The target is a bacterial flavodoxin-like domain-containing protein.

Target sequence: MAKVLIAYASRTGKTETIANYIAEGVRFTGNEVEVKKISDIKDGAELAGYDGYIFGSPTYHRNMTGGMQQFLFKAENAGLAGKLAGAFGSYTHSGDAPGIIMDTMTHVFKMKPAELGSMNLLEDQVNTPDGIKAGQDYGRTVAGEL

Starting minibinder: RRRLVVNLSGMTPDERRAAIRRLSRHLMSSRGYQISITPSDDGVVSAAVMRGGRQVARERAASATDALLKALERL

Co-folded model of the target and the binder:
């Protein structure tokens, strides 16, 4: 049984909702999952002890939120190399944040990217059956690699 | 221009998934690719493979895994 951390930034609750869908997908595999706002993670030491890490942010101005950028700075020294990485986010016009997050996790933190890459979800789809299924399937598939 | 040759002929479903996992991870880790999945309006999933800011493959299927497999087979 592996342990997964889902850490997210969210302003309107949309990215938080996706995080919870992904968490349910992880639970379908019989793995443990914790879902945390990045504001509740004070330093990189709190990132220790997981086998998989899934980070999420909405896209703002073709980028992740400033809070997520600061969080990734803290995470650089957390010893994540070799751990499984996933990334996700909500968007309205462009969904650039998850790809940028995954690039950081892969190339700066030297993590192992999930085979599906990152997941984008249009904000209008978040509270739909397709959105629920997409989040749960992403969580199940990523955690299935553990 | 580089082309990736993926030979899935004769593989069991498990061997095929392992090959896709190796290729997907290799592309992202070592070759500068981004891979993303996005649900579609019609209940299917789109998988996009990007390199250098350009889409180099995109496919749709009933699942994210199948969409990704189809996209990688186009490379």

Nothing here was measured in a lab; the structures and the binding effects are all computational predictions.

The first step changed the binder's alanine 64 to isoleucine, and the predicted effect was a large reduction in binding. Ala64, in the binder's second helix, had rested against target Leu116. The variant could not be placed on the target with confidence. Isoleucine branches right beside the backbone, so its shape may have fitted poorly here.

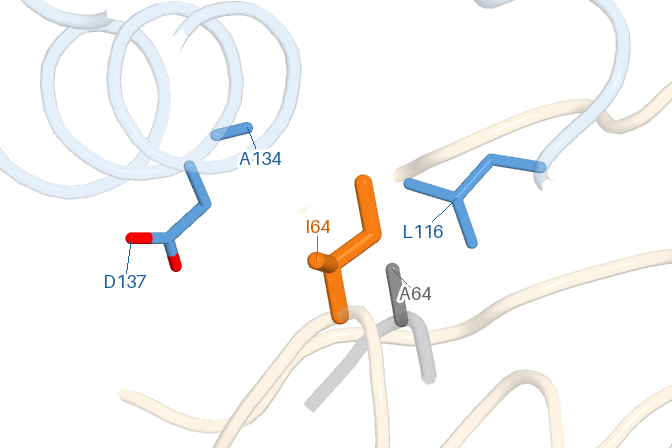
Binder alanine 64 to isoleucine near target Leu116, Ala134 and Asp137, with the old side chain gray, the new one orange and target residues blue, as in all close-ups. Throughout, dashed lines are the polar contacts of just the one model drawn; a bond that most other predictions lack is treated as absent in the text.

For arginine 25 to tryptophan, the computed call was much weaker binding than the incumbent, still the starting design. From the first helix, Arg25 had lain against target Lys112 and Pro113 and formed a salt bridge with Glu145. No reliable pose emerged. A bulky, neutral ring was probably a poor substitute for a flexible side chain with a polar tip.

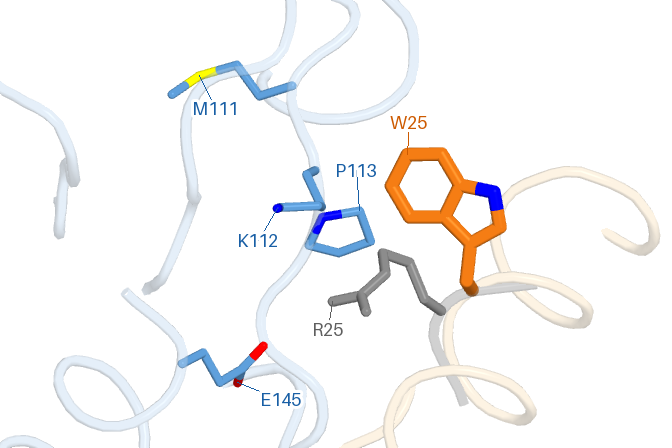
Arginine 25 to tryptophan, overlaid on the earlier pose, with target Met111, Lys112, Pro113 and Glu145.

Following serine 29 to threonine, proline 39 to phenylalanine and leucine 68 to tyrosine, the modelled complex showed badly impaired binding. Locally, each looked productive. Thr29 settled onto target Pro113, which serine had only grazed. Phe39 kept proline's contacts with target Leu121 and Ala134, reached Met119, and made backbone hydrogen bonds with Asn120 and Leu122. Tyr68 stayed on target Leu116 and added a hydrogen bond to the Glu115 backbone.

However, binder Ile35 came off target Gly117, binder Ala64 came off Leu116, and binder Arg25 sat near the similarly charged Lys112. The larger side chains may have disturbed the central fit, though no single mutation could be blamed.

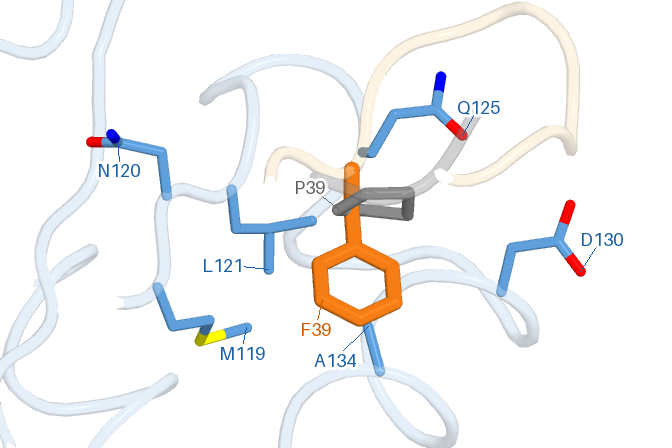
Proline 39 to phenylalanine, with target Met119, Asn120, Leu121, Gln125, Asp130 and Ala134.

After asparagine 7 to serine, arginine 25 to glutamine and glutamine 34 to arginine, the binder showed a large predicted loss in affinity. Asn7, in a loop, had made no steady target contact. Gln34, on the first strand, had touched target Gly99 and hydrogen-bonded to Asp103, and Arg25 had supplied the salt bridge to target Glu145. Without a trustworthy pose, the three effects could not be separated.

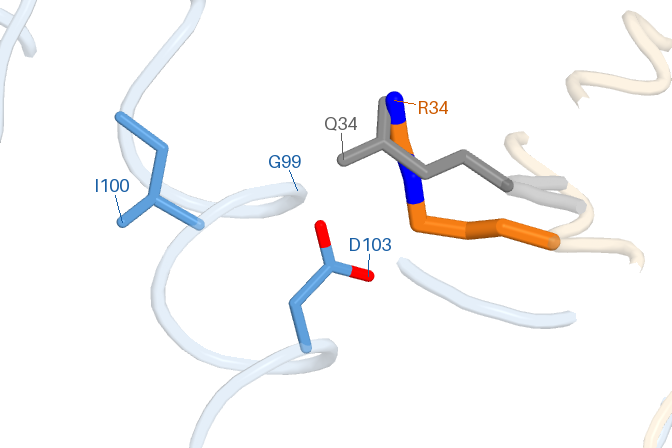
Glutamine 34 to arginine, with target Gly99, Ile100 and Asp103.

Under threonine 65 to lysine, computed binding was far worse. Thr65, in the second helix, had only brushed target Leu116 and Thr141, and the variant's placement was uncertain. Such light contacts did not explain so large a drop.

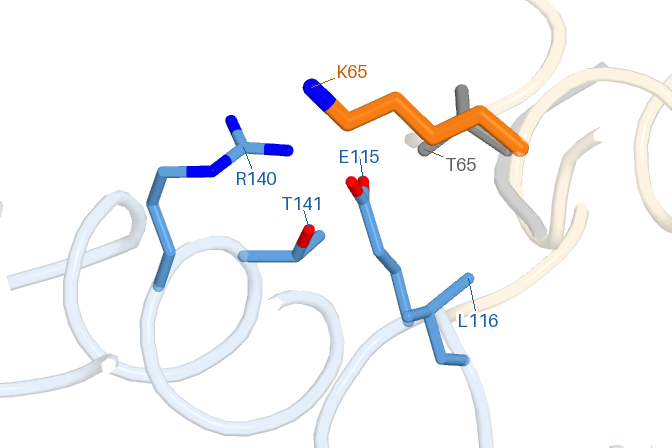
Threonine 65 to lysine, with target Glu115, Leu116, Arg140 and Thr141.

The next step took glutamine 34 to lysine, which was predicted to hurt binding severely. Lysine might have replaced glutamine's hydrogen bond to target Asp103 with a salt bridge, but no dependable complex emerged. A complementary charge was apparently not enough in this design.

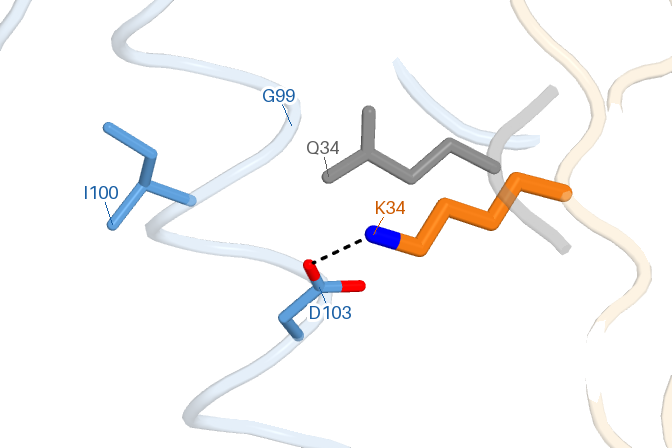
Glutamine 34 to lysine, with target Gly99, Ile100 and Asp103.

The modelled effect of serine 24 to isoleucine, judged against the incumbent, was a steep reduction in binding. Ser24, in the first helix, had sat against target Glu115 and hydrogen-bonded to its backbone. The variant had no convincing pose. Isoleucine has no hydroxyl and needs more room, either of which could have mattered so close to the target's main chain.

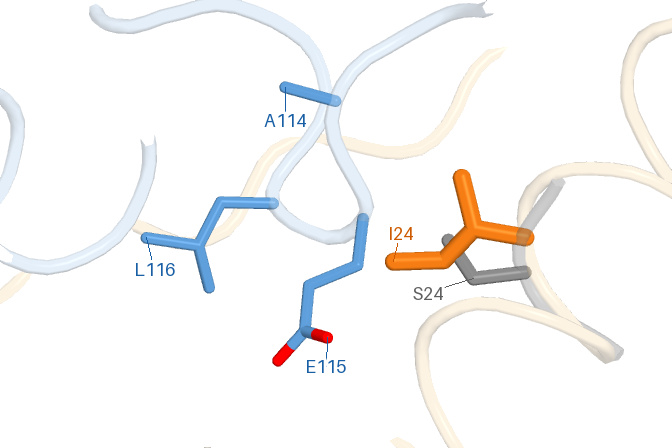
Serine 24 to isoleucine, overlaid on the earlier pose, with target Ala114, Glu115 and Leu116.

With valine 45 to tyrosine, the call was improved predicted binding. Val45, on the second strand, had made no lasting contact with the target. Tyr45 reached a target helix, lying against Ala134 and Asp137 and hydrogen-bonding to the latter. A ring with a hydroxyl seemed well suited to this partly nonpolar, partly charged surface. Binder Ser24 lost its packing against target Glu115 but kept its hydrogen bond. This design became the incumbent.

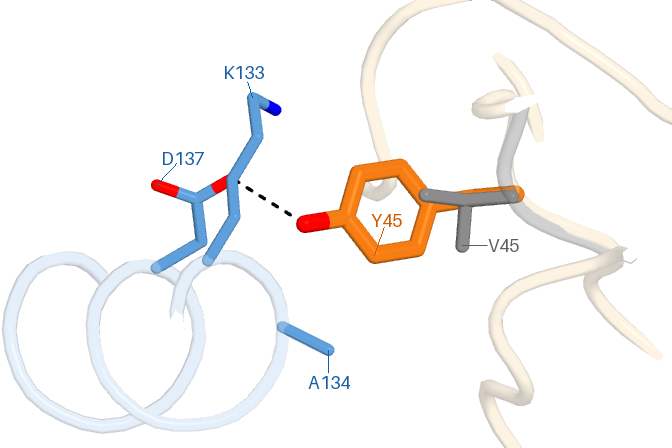
Valine 45 to tyrosine, with target Lys133, Ala134 and Asp137.

Following arginine 25 to aspartate, the complex showed greatly impaired binding in the prediction. In the incumbent, Arg25 had hydrogen-bonded to the target's Pro113 backbone as well as pairing with Glu145. The variant could not be positioned reliably. Aspartate is short, donates no side-chain hydrogen bond, and would probably have repelled that glutamate.

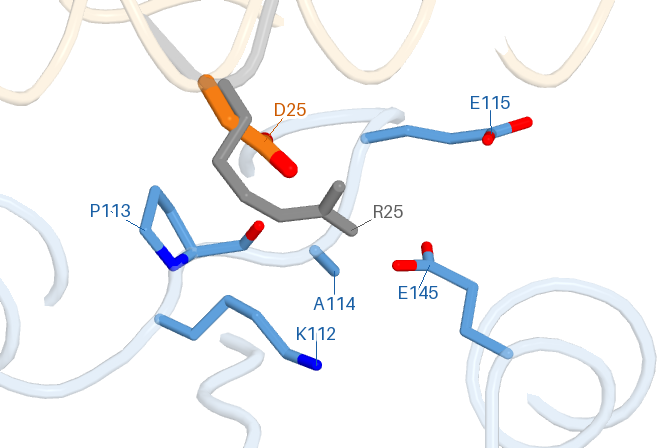
Arginine 25 to aspartate, overlaid on the earlier pose, with target Lys112, Pro113, Ala114, Glu115 and Glu145.

After serine 24 to glutamate, expected affinity fell far below the incumbent's, and the binding mode was uncertain. The mutation removed the hydroxyl that had bonded to the target's Glu115 backbone and put a negative charge beside an acidic residue. Taken with the isoleucine result, this suggested that the position needed a small hydrogen-bond donor.

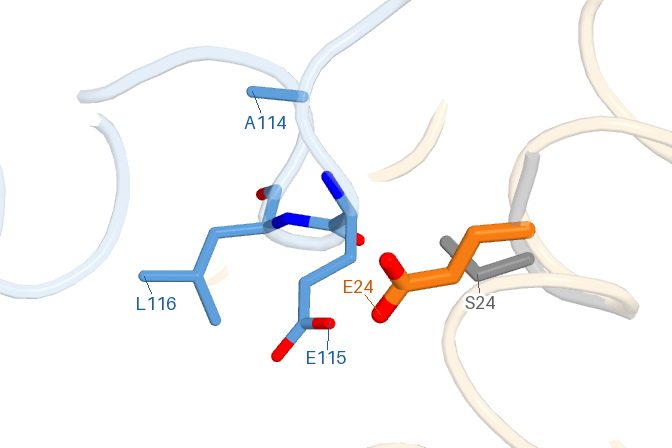
Serine 24 to glutamate, overlaid on the earlier pose, with target Ala114, Glu115 and Leu116.

Under serine 40 to lysine, predicted binding was essentially unaffected. Ser40, on the first strand, had skimmed target Gln125 and Asp130. Lys40 hydrogen-bonded to Gln125, but through its backbone, so the new charge found no partner. Binder Ser24 regained its packing on target Glu115, while binder Asp42 came close to target Asp130, another acid. The incumbent stayed.

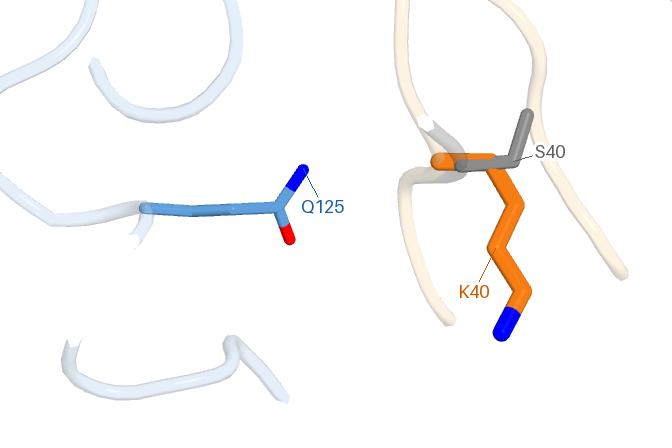
Serine 40 to lysine, with target Gln125.

Then came isoleucine 37 to tyrosine, which hurt modelled binding. Ile37 had rested on target Leu116 while its backbone paired with Ser118 and Asn120, joining the binder's first strand to a target strand. Tyr37 kept all of that, reached target Met119 and Tyr138, and hydrogen-bonded to the backbone of Ala134 and Tyr138. The contacts therefore did not account for the loss, although a large polar ring may have been awkward to bury there.

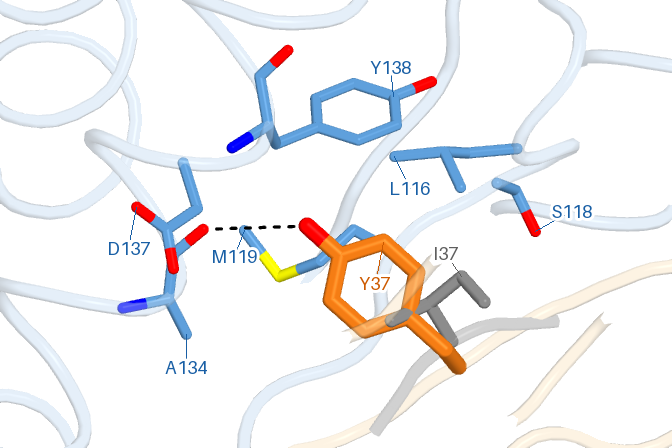
Isoleucine 37 to tyrosine, with target Leu116, Ser118, Met119, Ala134, Asp137 and Tyr138.

The computed effect of alanine 64 to methionine was an improvement in binding over the incumbent. Alanine had touched only target Leu116, whereas Met64 also reached Ala134, Asp137 and Tyr138. Binder Tyr45 gained a hydrogen bond to target Lys133 too. Being unbranched and flexible, methionine could plausibly extend to the target helix in a way isoleucine could not, though isoleucine had been tried before Tyr45 was present. The design carrying Tyr45 and Met64 became the incumbent.

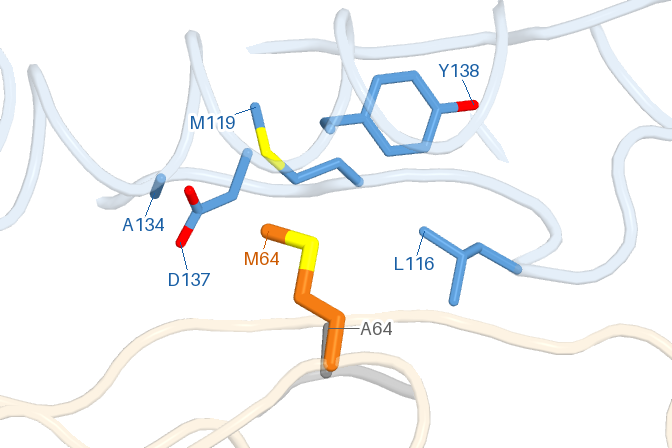
Alanine 64 to methionine, with target Leu116, Met119, Ala134, Asp137 and Tyr138.

For aspartate 41 to arginine, the call was about the same predicted binding. Both side chains, on the first strand, only grazed target Asp130. Reversing the charge produced no salt bridge, presumably because the position was too peripheral, and the mutation was not kept.

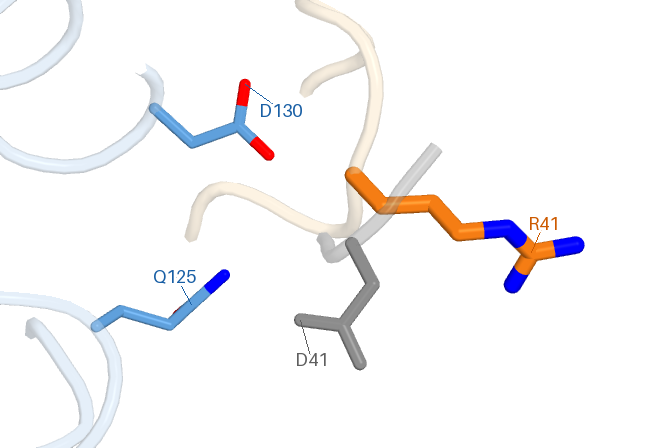
Aspartate 41 to arginine, with target Gln125 and Asp130.

Following isoleucine 35 to glutamate, aspartate 41 to valine and tyrosine 45 to glutamate, the modelled complex showed sharply impaired binding, with no credible pose. Ile35 had covered target Gly117 and paired its backbone with Ser118, while Asp41 had contributed little. Tyr45 had hydrogen-bonded to target Lys133 and Asp137. Burying a charge by the paired strands and placing an acid near Asp137 were both plausible costs, but neither was tested alone.

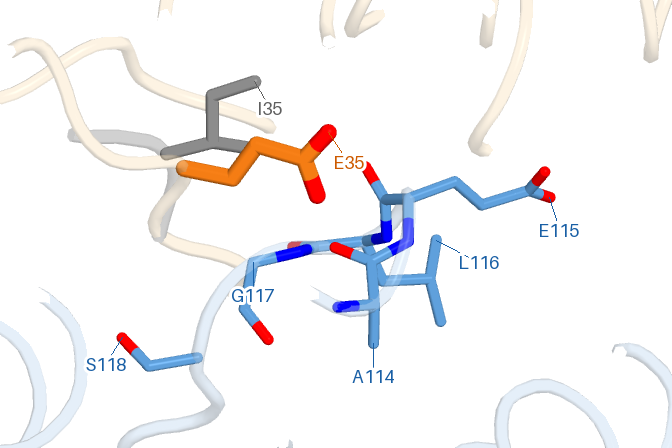
Isoleucine 35 to glutamate, overlaid on the earlier pose, with target Ala114, Glu115, Leu116, Gly117 and Ser118.

After arginine 25 to glutamine, glutamine 34 to arginine and serine 40 to leucine, the binder showed a predicted gain in affinity over the incumbent. Gln25 traded the salt bridge with target Glu145 for a hydrogen bond, lay against Lys112 and Pro113, and bonded to the Pro113 backbone. Binder Arg21 picked up a salt bridge to Glu145. Arg34 stayed against target Gly99 and turned the hydrogen bond with Asp103 into a salt bridge. Leu40 made a backbone hydrogen bond to target Gln125, although binder Asp41 now sat near the acidic Asp130.

All three mutations were kept, and none could be credited alone. Gln25 and Arg34 had fared badly together earlier, alongside Ser7 and without Leu40, Tyr45 or Met64, so their effect apparently depended on the rest of the binder.

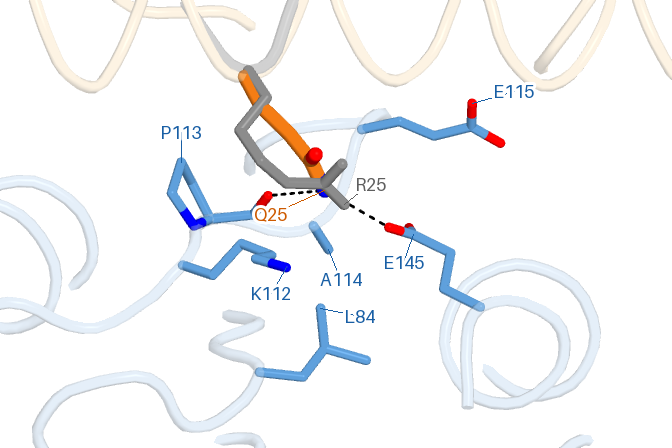
Arginine 25 to glutamine, with target Leu84, Lys112, Pro113, Ala114, Glu115 and Glu145.

That design, carrying Gln25, Arg34, Leu40, Tyr45 and Met64, was the best overall, with a confidently modelled interface and far better predicted binding than the start.

Final sequence: RRRLVVNLSGMTPDERRAAIRRLSQHLMSSRGYRISITPLDDGVYSAAVMRGGRQVARERAASMTDALLKALERL

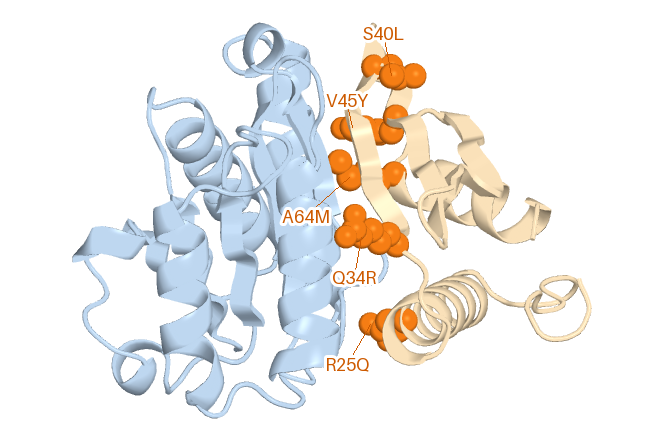
The whole final complex, with the target pale blue, the binder pale orange and side chains that differ from the start as orange spheres.

At the centre of the interface, the predictions favored pairing binder Ile35 and Ile37 with the target strand at Ser118 and Asn120, with nonpolar side chains covering target Leu116 and Gly117, helped by binder Met28 and Leu68. The single mutations that improved predicted binding both extended this patch onto the target helix around Ala134 and Asp137: tyrosine at binder position 45 and flexible methionine at 64.

Around that core, they favored a small hydroxyl at binder position 24 for the target's Glu115 backbone, a long hydrogen-bond donor at 25 for Glu145, arginines at 17 and 21 for those two glutamates, and glutamine or, in the final context, arginine at 34 for Asp103. Positive charges at binder positions 40 and 41 made little difference. The substitutions to avoid were larger residues at 24, tryptophan or aspartate at 25, tyrosine at 37, isoleucine at 64, and lysine at 34 or 65.